# Replacements in a nanobody against a YbaB/EbfC family protein

A lone phenylalanine marks the binding site on this target, a YbaB/EbfC family DNA-binding protein from Cytophagaceae. It sits in a loop beside helices that offer isoleucines and leucines, bordered by charged side chains.

Target sequence: MQTQTIEGIKSQLENFRSNLIEEFQDANQRVKLKINGHFKIIELKVPDDLRTEEIERIVPELFTKAIESIGNRIRQKLEEMQTVPN

Starting nanobody: QVQLQESGGGLVQPGGSLRLSCAASGLTNGFYPMGWFRQAPGKEREFVAMILLGLDAKDYADSVKGRFTISRDNGKNTVYLQMDSLKPEDTAVYYCAADDFLLSVLLGREPSYSWGQGTQVTVSS

Here is the predicted structure of the unmutated complex.
């Protein structure tokens, strides 16, 4: 008998978030961002030959992309939990 | 904004039954814990029962396990609390509550409940 509690779902989701690590790059694959399921930046690599205005454009765009992607992954995980075995 | 409308309260004798309903509007996704808290005169509001819409996971306070059953309509954002074997200690105003589970998870926050206006349940001879 599978009994699912709200606290049990919170725990499963917290484990998912804690193990979720994703990597993002700009269009030219020069800037790399690694971020986890708690929206914590783990790694940001910027080549030393980028101009300041390029950095100021690319990094915010990349961070926005990453936030949206991580949020969608969390939503997708919740949607996967809706499947009930017969 | 989430809006909640309770109904179904009333006066009942000990051992009797009541069924509370809560209809929700303004939900922005399919993952809302919805349920009930109650407050007796002079006491703090206490948790009674909760169902997570979308996943149908349920939690109950120990004091109501085996006597109260929470459920919902398929395809509607209406939650029911079936209260059986009622005791005088169950006398309280019952408040429907809802929180955005997905938003709470994304922000790492404690639930921020939207509340109904309350419905009185009185269990007395």
């Amino acid at each position: 008998m599978q009994t699912q509690t709200i606290e049990g779902i919170k725990s499963q989701l917290e484990n998912f978030r804690s193990n979720l690590i994703e990597e993002f790059q700009d269009a030219n694959q020069r800037v790399k961002l690694k971020i986890n399921g708690h929206f914590k930046i783990i790694e940001l690599k910027v080549p030393d030959d980028l101009r300041t205005e390029e950095i100021e454009r690319i990094v915010p765009e990349l961070f926005t992309k990453a936030i949206e992607s991580i949020g969608n992954r969390i939503r997708q995980k919740l949607e996967e939990m809706q499947t009930v075995p017969n | 904004q989430v809006q909640l409308q309770e109904s179904g309260g009333g006066l009942v004798q000990p051992g009797g039954s009541l069924r509370l309903s809560c209809a929700a509007s303004g939900l922005t996704n399919g993952f809302y814990p919805m349920g009930w808290f109650r407050q007796a005169p002079g006491k703090e509001r206490e948790f009674v029962a909760m169902i997570l819409l979308g996943l149908d996971a349920k939690d109950y306070a120990d004091s109501v396990k085996g006597r109260f059953t929470i459920s919902r309509d398929n395809g509607k954002n209406t939650v029911y609390l079936q209260m059986d074997s009622l005791k005088p200690e169950d006398t309280a105003v019952y408040y429907c509550a809802a929180d955005d589970f997905l938003l709470s998870v994304l922000l790492g926050r404690e639930p921020s409940y939207s509340w109904g206006q309350g419905t009185q349940v009185t269990v007395s001879s």

Nothing here rests on binding measurements; every structure and outcome is a prediction. Each variant is made from, and compared with, the best design so far, called the incumbent. Numbering runs sequentially along each chain and follows no antibody scheme.

## F31M and V105I

Binder Phe31 in CDR1 rests against target Leu78, Glu79 and Gln82. Binder Val105 in CDR3 touches target Leu13 and Arg17, and its backbone hydrogen-bonds to that arginine. The pair of replacements is predicted to be deleterious. The variant cannot be placed reliably on the target, so no contacts explain why these still hydrophobic side chains fare worse.

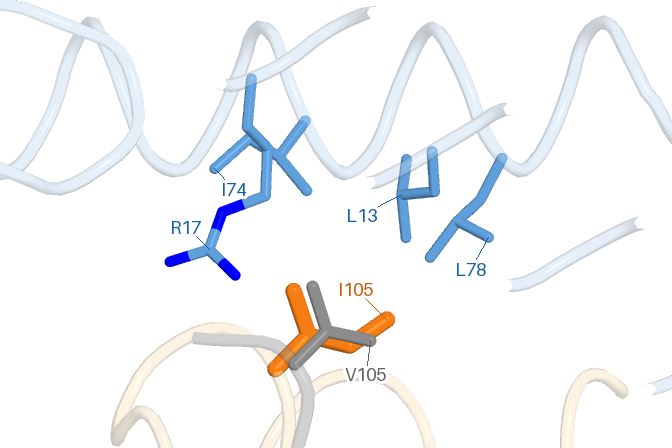
V105I, with the old side chain in gray, the new one in orange, and target Leu13, Arg17, Ile74 and Leu78 in blue. In every panel, a dashed line is a polar contact in that particular model; the text goes by what most predictions agree on, which may be fewer bonds.

## L52I and G54E

In CDR2, Leu52 lies against target Ile6 and Ile9, while the Gly54 backbone hydrogen-bonds to target Gln82. Predicted affinity falls. No dependable binding geometry emerges. Isoleucine's different branching or a new acid near target Glu79 might be responsible.

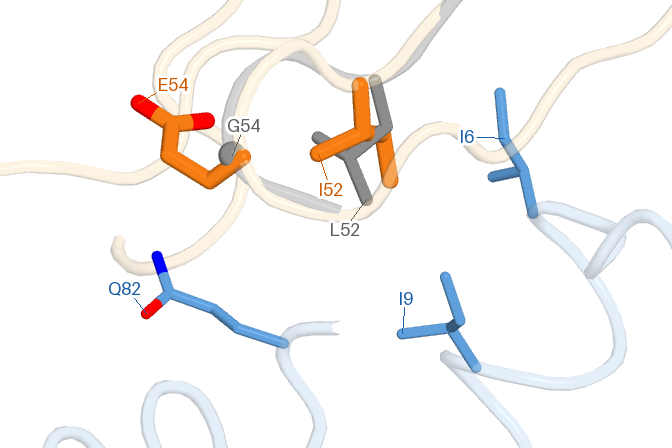
L52I and G54E beside target Ile6, Ile9 and Gln82.

## F31L and V105F

These replacements remove the binder's ring from target Leu78, Glu79 and Gln82, and add one where valine meets target Leu13 and Arg17. The variant is expected to be a weaker binder. Its placement is uncertain, so lost coverage in CDR1 and crowding in CDR3 are only possibilities.

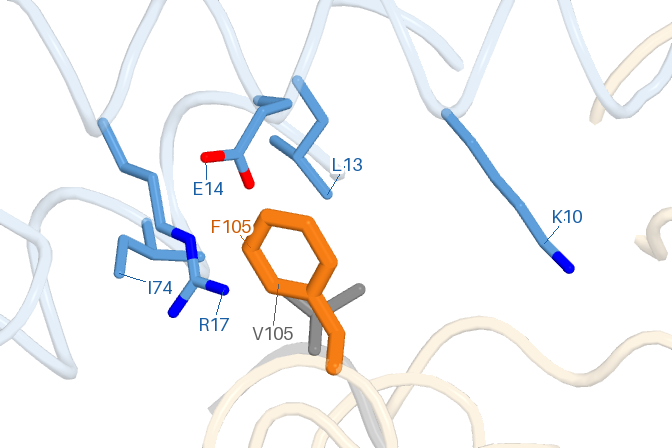
V105F among target Lys10, Leu13, Glu14, Arg17 and Ile74.

## M50F and D59W

Binder Met50 and Asp59, both in CDR2, contact target Ile6, and the aspartate also hydrogen-bonds to its backbone. Making both aromatic is expected to reduce affinity. The modelled complex is unreliable, but tryptophan cannot accept a hydrogen bond as aspartate does, and two rings may overfill this spot.

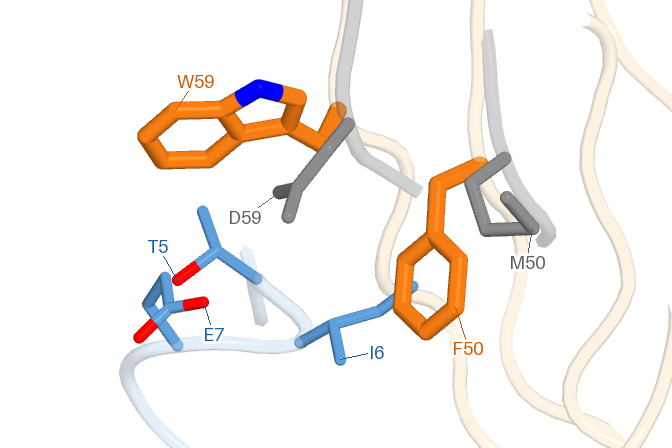
D59W and M50F, laid onto the earlier design's pose, near target Thr5, Ile6 and Glu7.

## F31D and V105M

An acid replaces the binder's ring at target Leu78, Glu79 and Gln82, and a long flexible chain replaces the valine at target Leu13 and Arg17. The combination is predicted to be deleterious, and the starting design remains the incumbent. There are no trustworthy new contacts, though aspartate seems poorly suited to a surface of leucine and glutamate.

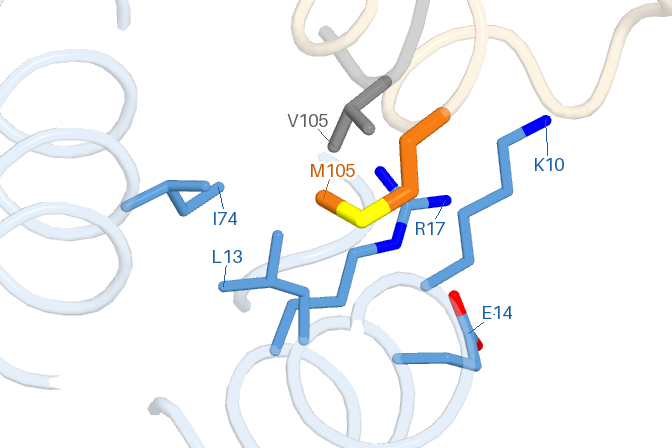
V105M with target Lys10, Leu13, Glu14, Arg17 and Ile74.

## G30E, P33V and D56G

Gly30 and Pro33 in CDR1 and Asp56 in CDR2 have no consistent contact with the target. Predicted affinity rises, and all three replacements enter the incumbent.

Binder Val33 now touches target Ile6, while binder Gly56 remains without a partner. Binder Glu30 sits near target Glu79, a normally unfavorable pairing of like charges. Packing is lost between binder Ala57 and target Gln4, and between binder Val105 and target Arg17. Extra hydrophobic contact or altered loop flexibility may outweigh these costs, but no single replacement can be credited.

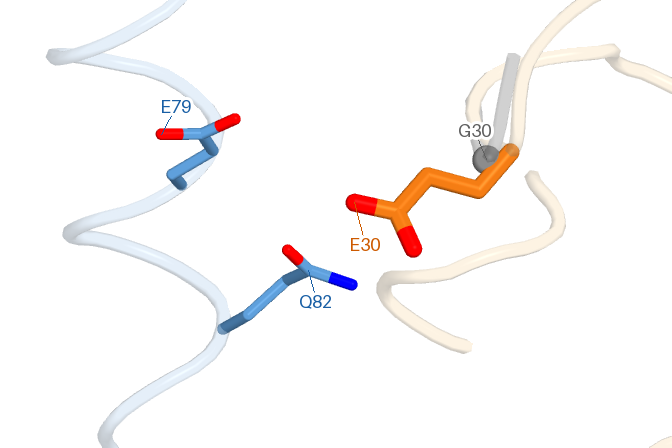
G30E near target Glu79 and Gln82.

## F31I and L52A

Both binder side chains shrink: Phe31, which covers target Leu78, Glu79 and Gln82, and Leu52, which covers target Ile6 and Ile9. Predicted affinity falls sharply. No convincing complex forms in the model, perhaps because hydrophobic cover is withdrawn from both helices at once.

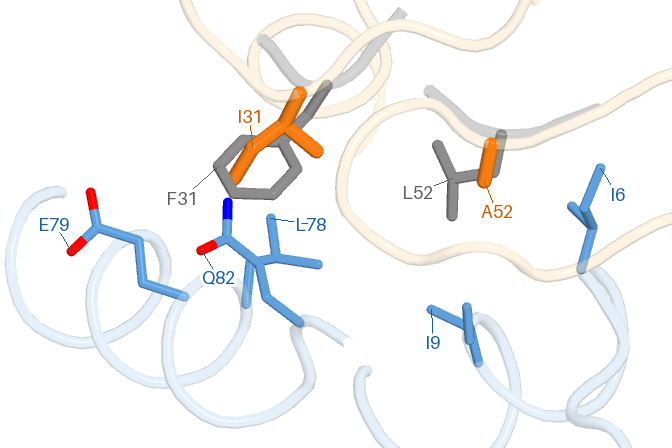
F31I and L52A with target Ile6, Ile9, Leu78, Glu79 and Gln82.

## L55V and G108D

Leu55 in CDR2 contacts target Ile9, Met81 and Gln82, whereas Gly108 in CDR3 only grazes target Arg17. This variant is expected to be a stronger binder and becomes the incumbent.

Binder Val55 keeps target Ile9 and Met81. Binder Asp108 forms a salt bridge with target Arg17 and a hydrogen bond to target His38, despite the nearby negative charge of target Glu14. Elsewhere, binder Val105 regains its packing against that arginine, and binder Lys58 pairs backbones with target Gln4. The salt bridge is an appealing explanation, although neither replacement is tested alone.

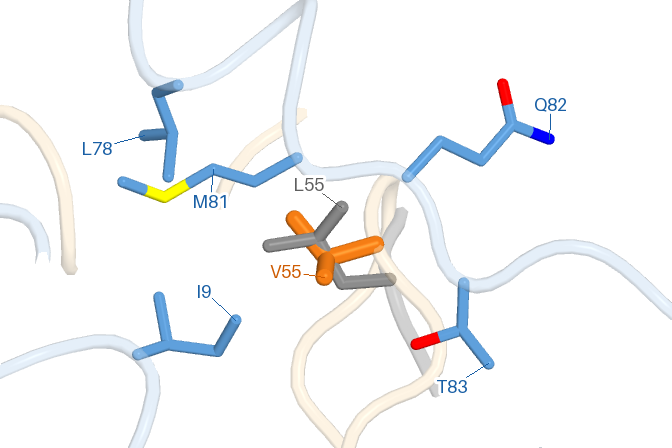
L55V among target Ile9, Leu78, Met81, Gln82 and Thr83.

## E30Y and L106P

Binder Glu30 lies near target Glu79, and Leu106 in CDR3 nestles against target Ile74 and Phe39, the site's lone phenylalanine. The replacements are predicted to be strongly deleterious.

Binder Tyr30 finds no lasting partner. Binder Pro106 makes a backbone hydrogen bond to target Arg17 but gives up the leucine's hydrophobic contacts. Binder Leu102 and Val105 also lose their packing against target Leu78 and Arg17, respectively, which suggests that proline disturbs this stretch of CDR3.

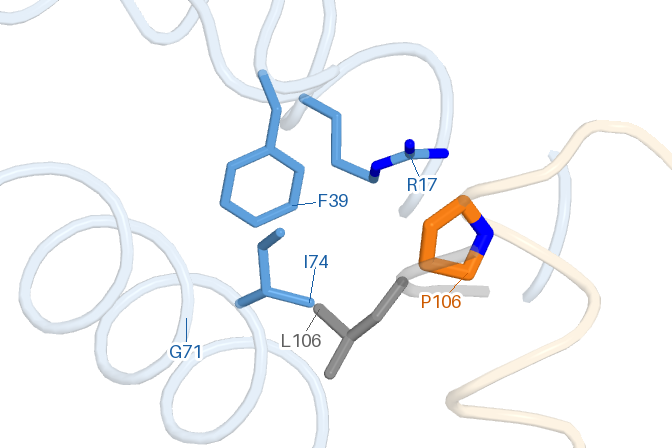
L106P beside target Arg17, Phe39, Gly71 and Ile74.

## L52Y and G54N

Binder Leu52 sits on target Ile6 and Ile9, and binder Gly54 now just brushes target Gln82. The variant is expected to be a much weaker binder.

Binder Tyr52 keeps both isoleucines and reaches target Leu78, while binder Asn54 touches and hydrogen-bonds to target Gln82. However, binder Val33 loses target Ile6, and binder Val55 loses target Ile9. The larger residues may displace their neighbors, though the contacts hardly explain so large a drop.

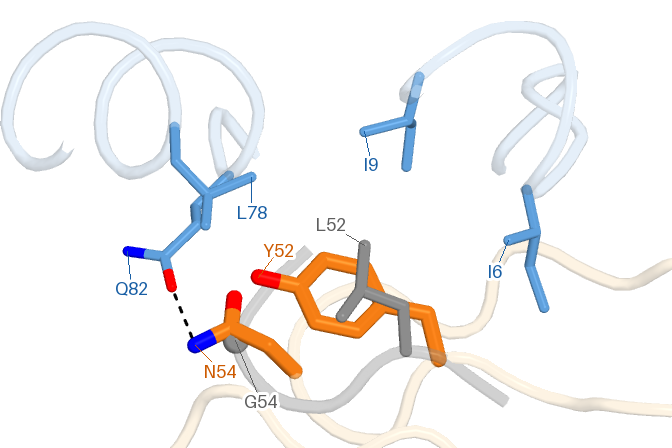
L52Y and G54N with target Ile6, Ile9, Leu78 and Gln82.

## L52G, G54Q and F101I

The same two CDR2 positions, facing target Ile6, Ile9 and Gln82, change along with Phe101 in CDR3, whose ring spans target Ile9, Lys10, Leu13 and Leu78. The set is expected to reduce affinity greatly. The binding geometry is unresolved, but removing the leucine side chain and the ring plausibly hollows out the hydrophobic center.

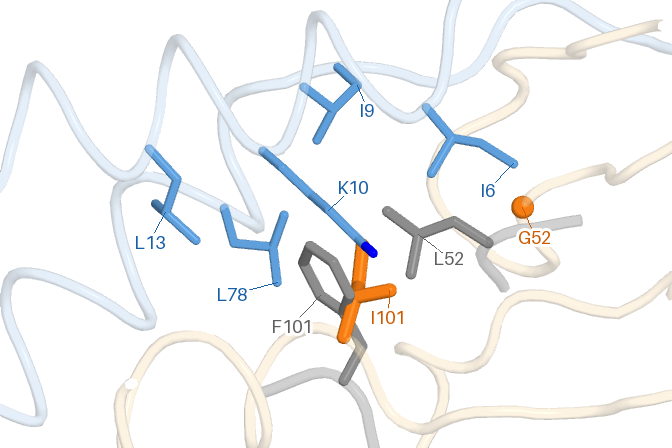
F101I and L52G against target Ile6, Ile9, Lys10, Leu13 and Leu78.

## L52Y, V55L and L106Y

Binder Leu52 contacts target Ile6 and Ile9, binder Val55 contacts target Ile9 and Met81, and binder Leu106 contacts target Phe39 and Ile74. Enlarging all three is predicted to be neutral, so the incumbent stays.

Each retains its partners. Binder Tyr52 adds target Leu78 and a hydrogen bond to target Gln82, which binder Leu55 also touches. Binder Tyr106 meets target Gly71 and hydrogen-bonds to its backbone. Loss of the backbone bond between binder Lys58 and target Gln4 may offset these gains. Tyrosine at binder position 52 thus appears tolerable in some combinations.

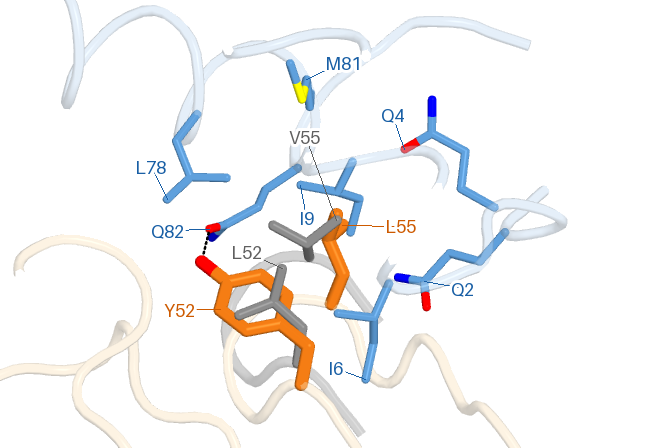
V55L and L52Y near target Gln4, Ile6, Ile9, Leu78, Met81 and Gln82.

## V33T, L103R and S112D

Binder Val33 touches target Ile6, while Leu103 and Ser112 in CDR3 lack stable partners. Predicted affinity is essentially unchanged, and the replacements are not kept. Threonine, similar to valine in shape, preserves the contact. The two new charges do not engage the target, which probably explains their apparent lack of effect.

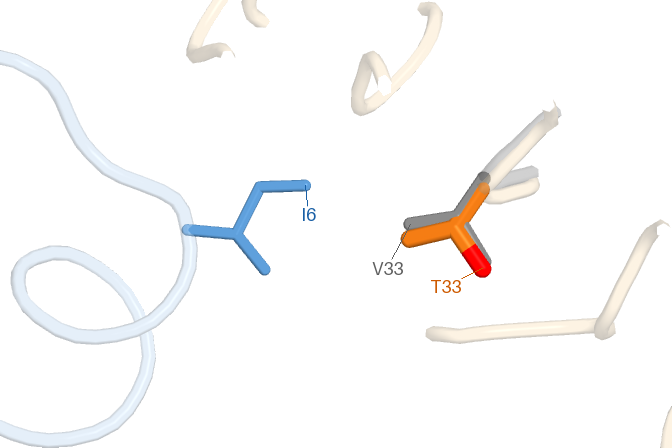
V33T next to target Ile6.

## V55I, G56R and L102H

Binder Val55 meets target Ile9 and Met81, binder Gly56 has no regular partner, and Leu102 in CDR3 lies along target Arg75 and Leu78. Together the replacements are expected to reduce affinity.

Binder Ile55 holds the valine's contacts, and binder Arg56 reaches target Thr83. Binder Phe31 gains target Gln82, and the backbone of binder Leu106 bonds to target Arg17. Binder His102, however, retains only target Leu78. Trading leucine for a more polar ring may cost more than the additions return.

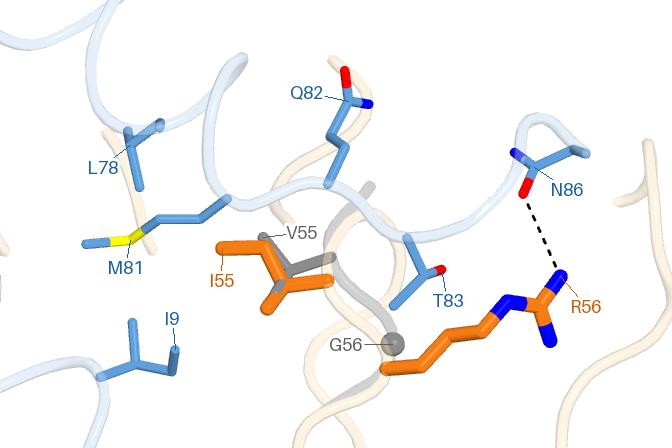
V55I and G56R with target Ile9, Leu78, Met81, Gln82 and Thr83.

## I51F and G54Y

In CDR2, Ile51 makes only glancing contact with target Ile6, as does Gly54 with target Gln82. The pair is predicted to be beneficial, and both replacements are carried forward.

Binder Phe51 remains marginal, but binder Tyr54 lies against target Glu79 and Gln82. Binder Asp59 gains a hydrogen bond to the backbone of target Glu7, while binder Val33 loses target Ile6. The tyrosine ring plausibly covers the aliphatic parts of its polar partners, though phenylalanine could also help by reshaping the loop.

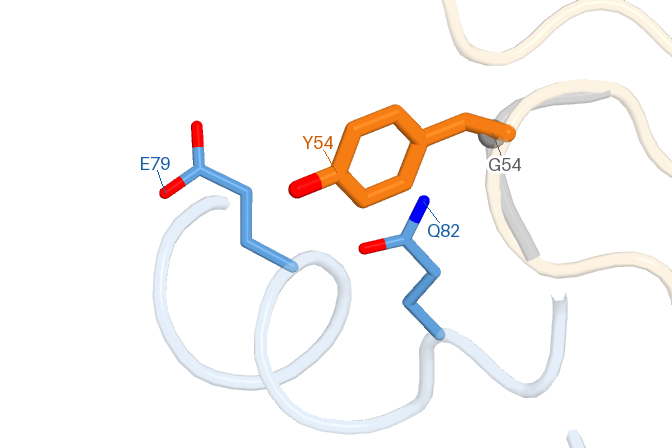
G54Y beside target Glu79 and Gln82.

## F51R and D59N

Binder Phe51 skims target Ile6. Binder Asp59 rests on that isoleucine and hydrogen-bonds to the backbones of target Ile6 and Glu7, close to the latter's negative charge. Predicted affinity falls.

Binder Arg51 stays peripheral. Binder Asn59 keeps the contacts with target Ile6 and still bonds to target Glu7, but no longer to its backbone. Binder Phe31 gains target Arg75, yet binder Leu52 loses target Ile6 and binder Tyr54 loses target Glu79. Looser CDR2 packing may outweigh the relief of charge repulsion.

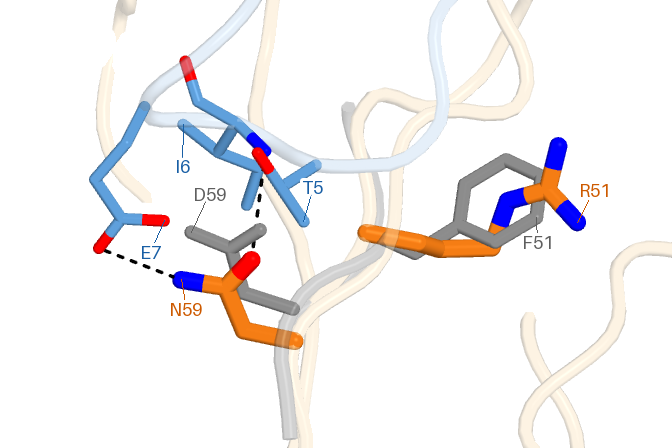
D59N and F51R near target Thr5, Ile6 and Glu7.

## The final incumbent

The best design carries G30E, P33V, I51F, G54Y, L55V, D56G and G108D. It is expected to be a far stronger binder than the starting nanobody, and its interface is modelled with moderate confidence.

Final sequence: QVQLQESGGGLVQPGGSLRLSCAASGLTNEFYVMGWFRQAPGKEREFVAMFLLYVGAKDYADSVKGRFTISRDNGKNTVYLQMDSLKPEDTAVYYCAADDFLLSVLLDREPSYSWGQGTQVTVSS

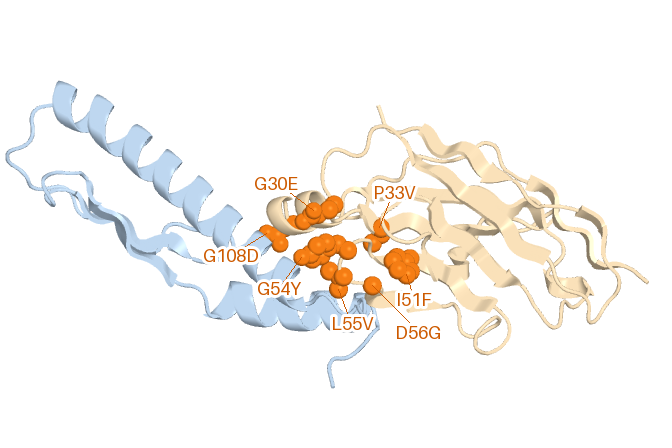
The whole final complex, with the target in pale blue, the binder in pale orange, and side chains that differ from the start as orange spheres.

## What the target wants

The predictions favor a hydrophobic center. Binder Met50 and Leu52 cover target Ile6, and binder Phe101 bridges the helices from target Ile9 and Leu13 to Leu78. Binder Phe31 and Leu102 also meet target Leu78, binder Val55 meets target Met81, binder Val105 meets target Leu13, and binder Leu106 covers target Phe39 and Ile74.

At the rim, they favor designs with an acid at binder position 108 facing target Arg17 and His38, and a tyrosine at binder position 54 over target Glu79 and Gln82. Binder Asp59 and the backbone of binder Lys58 hold the target's N-terminal backbone through hydrogen bonds. Nearby like charges appear tolerable.

They disfavor stripping bulk from binder positions 31, 52 and 101, proline at 106, and combinations that enlarge Val105, make position 102 polar or replace Asp59. Because every variant combines replacements, these preferences for individual positions remain inferences.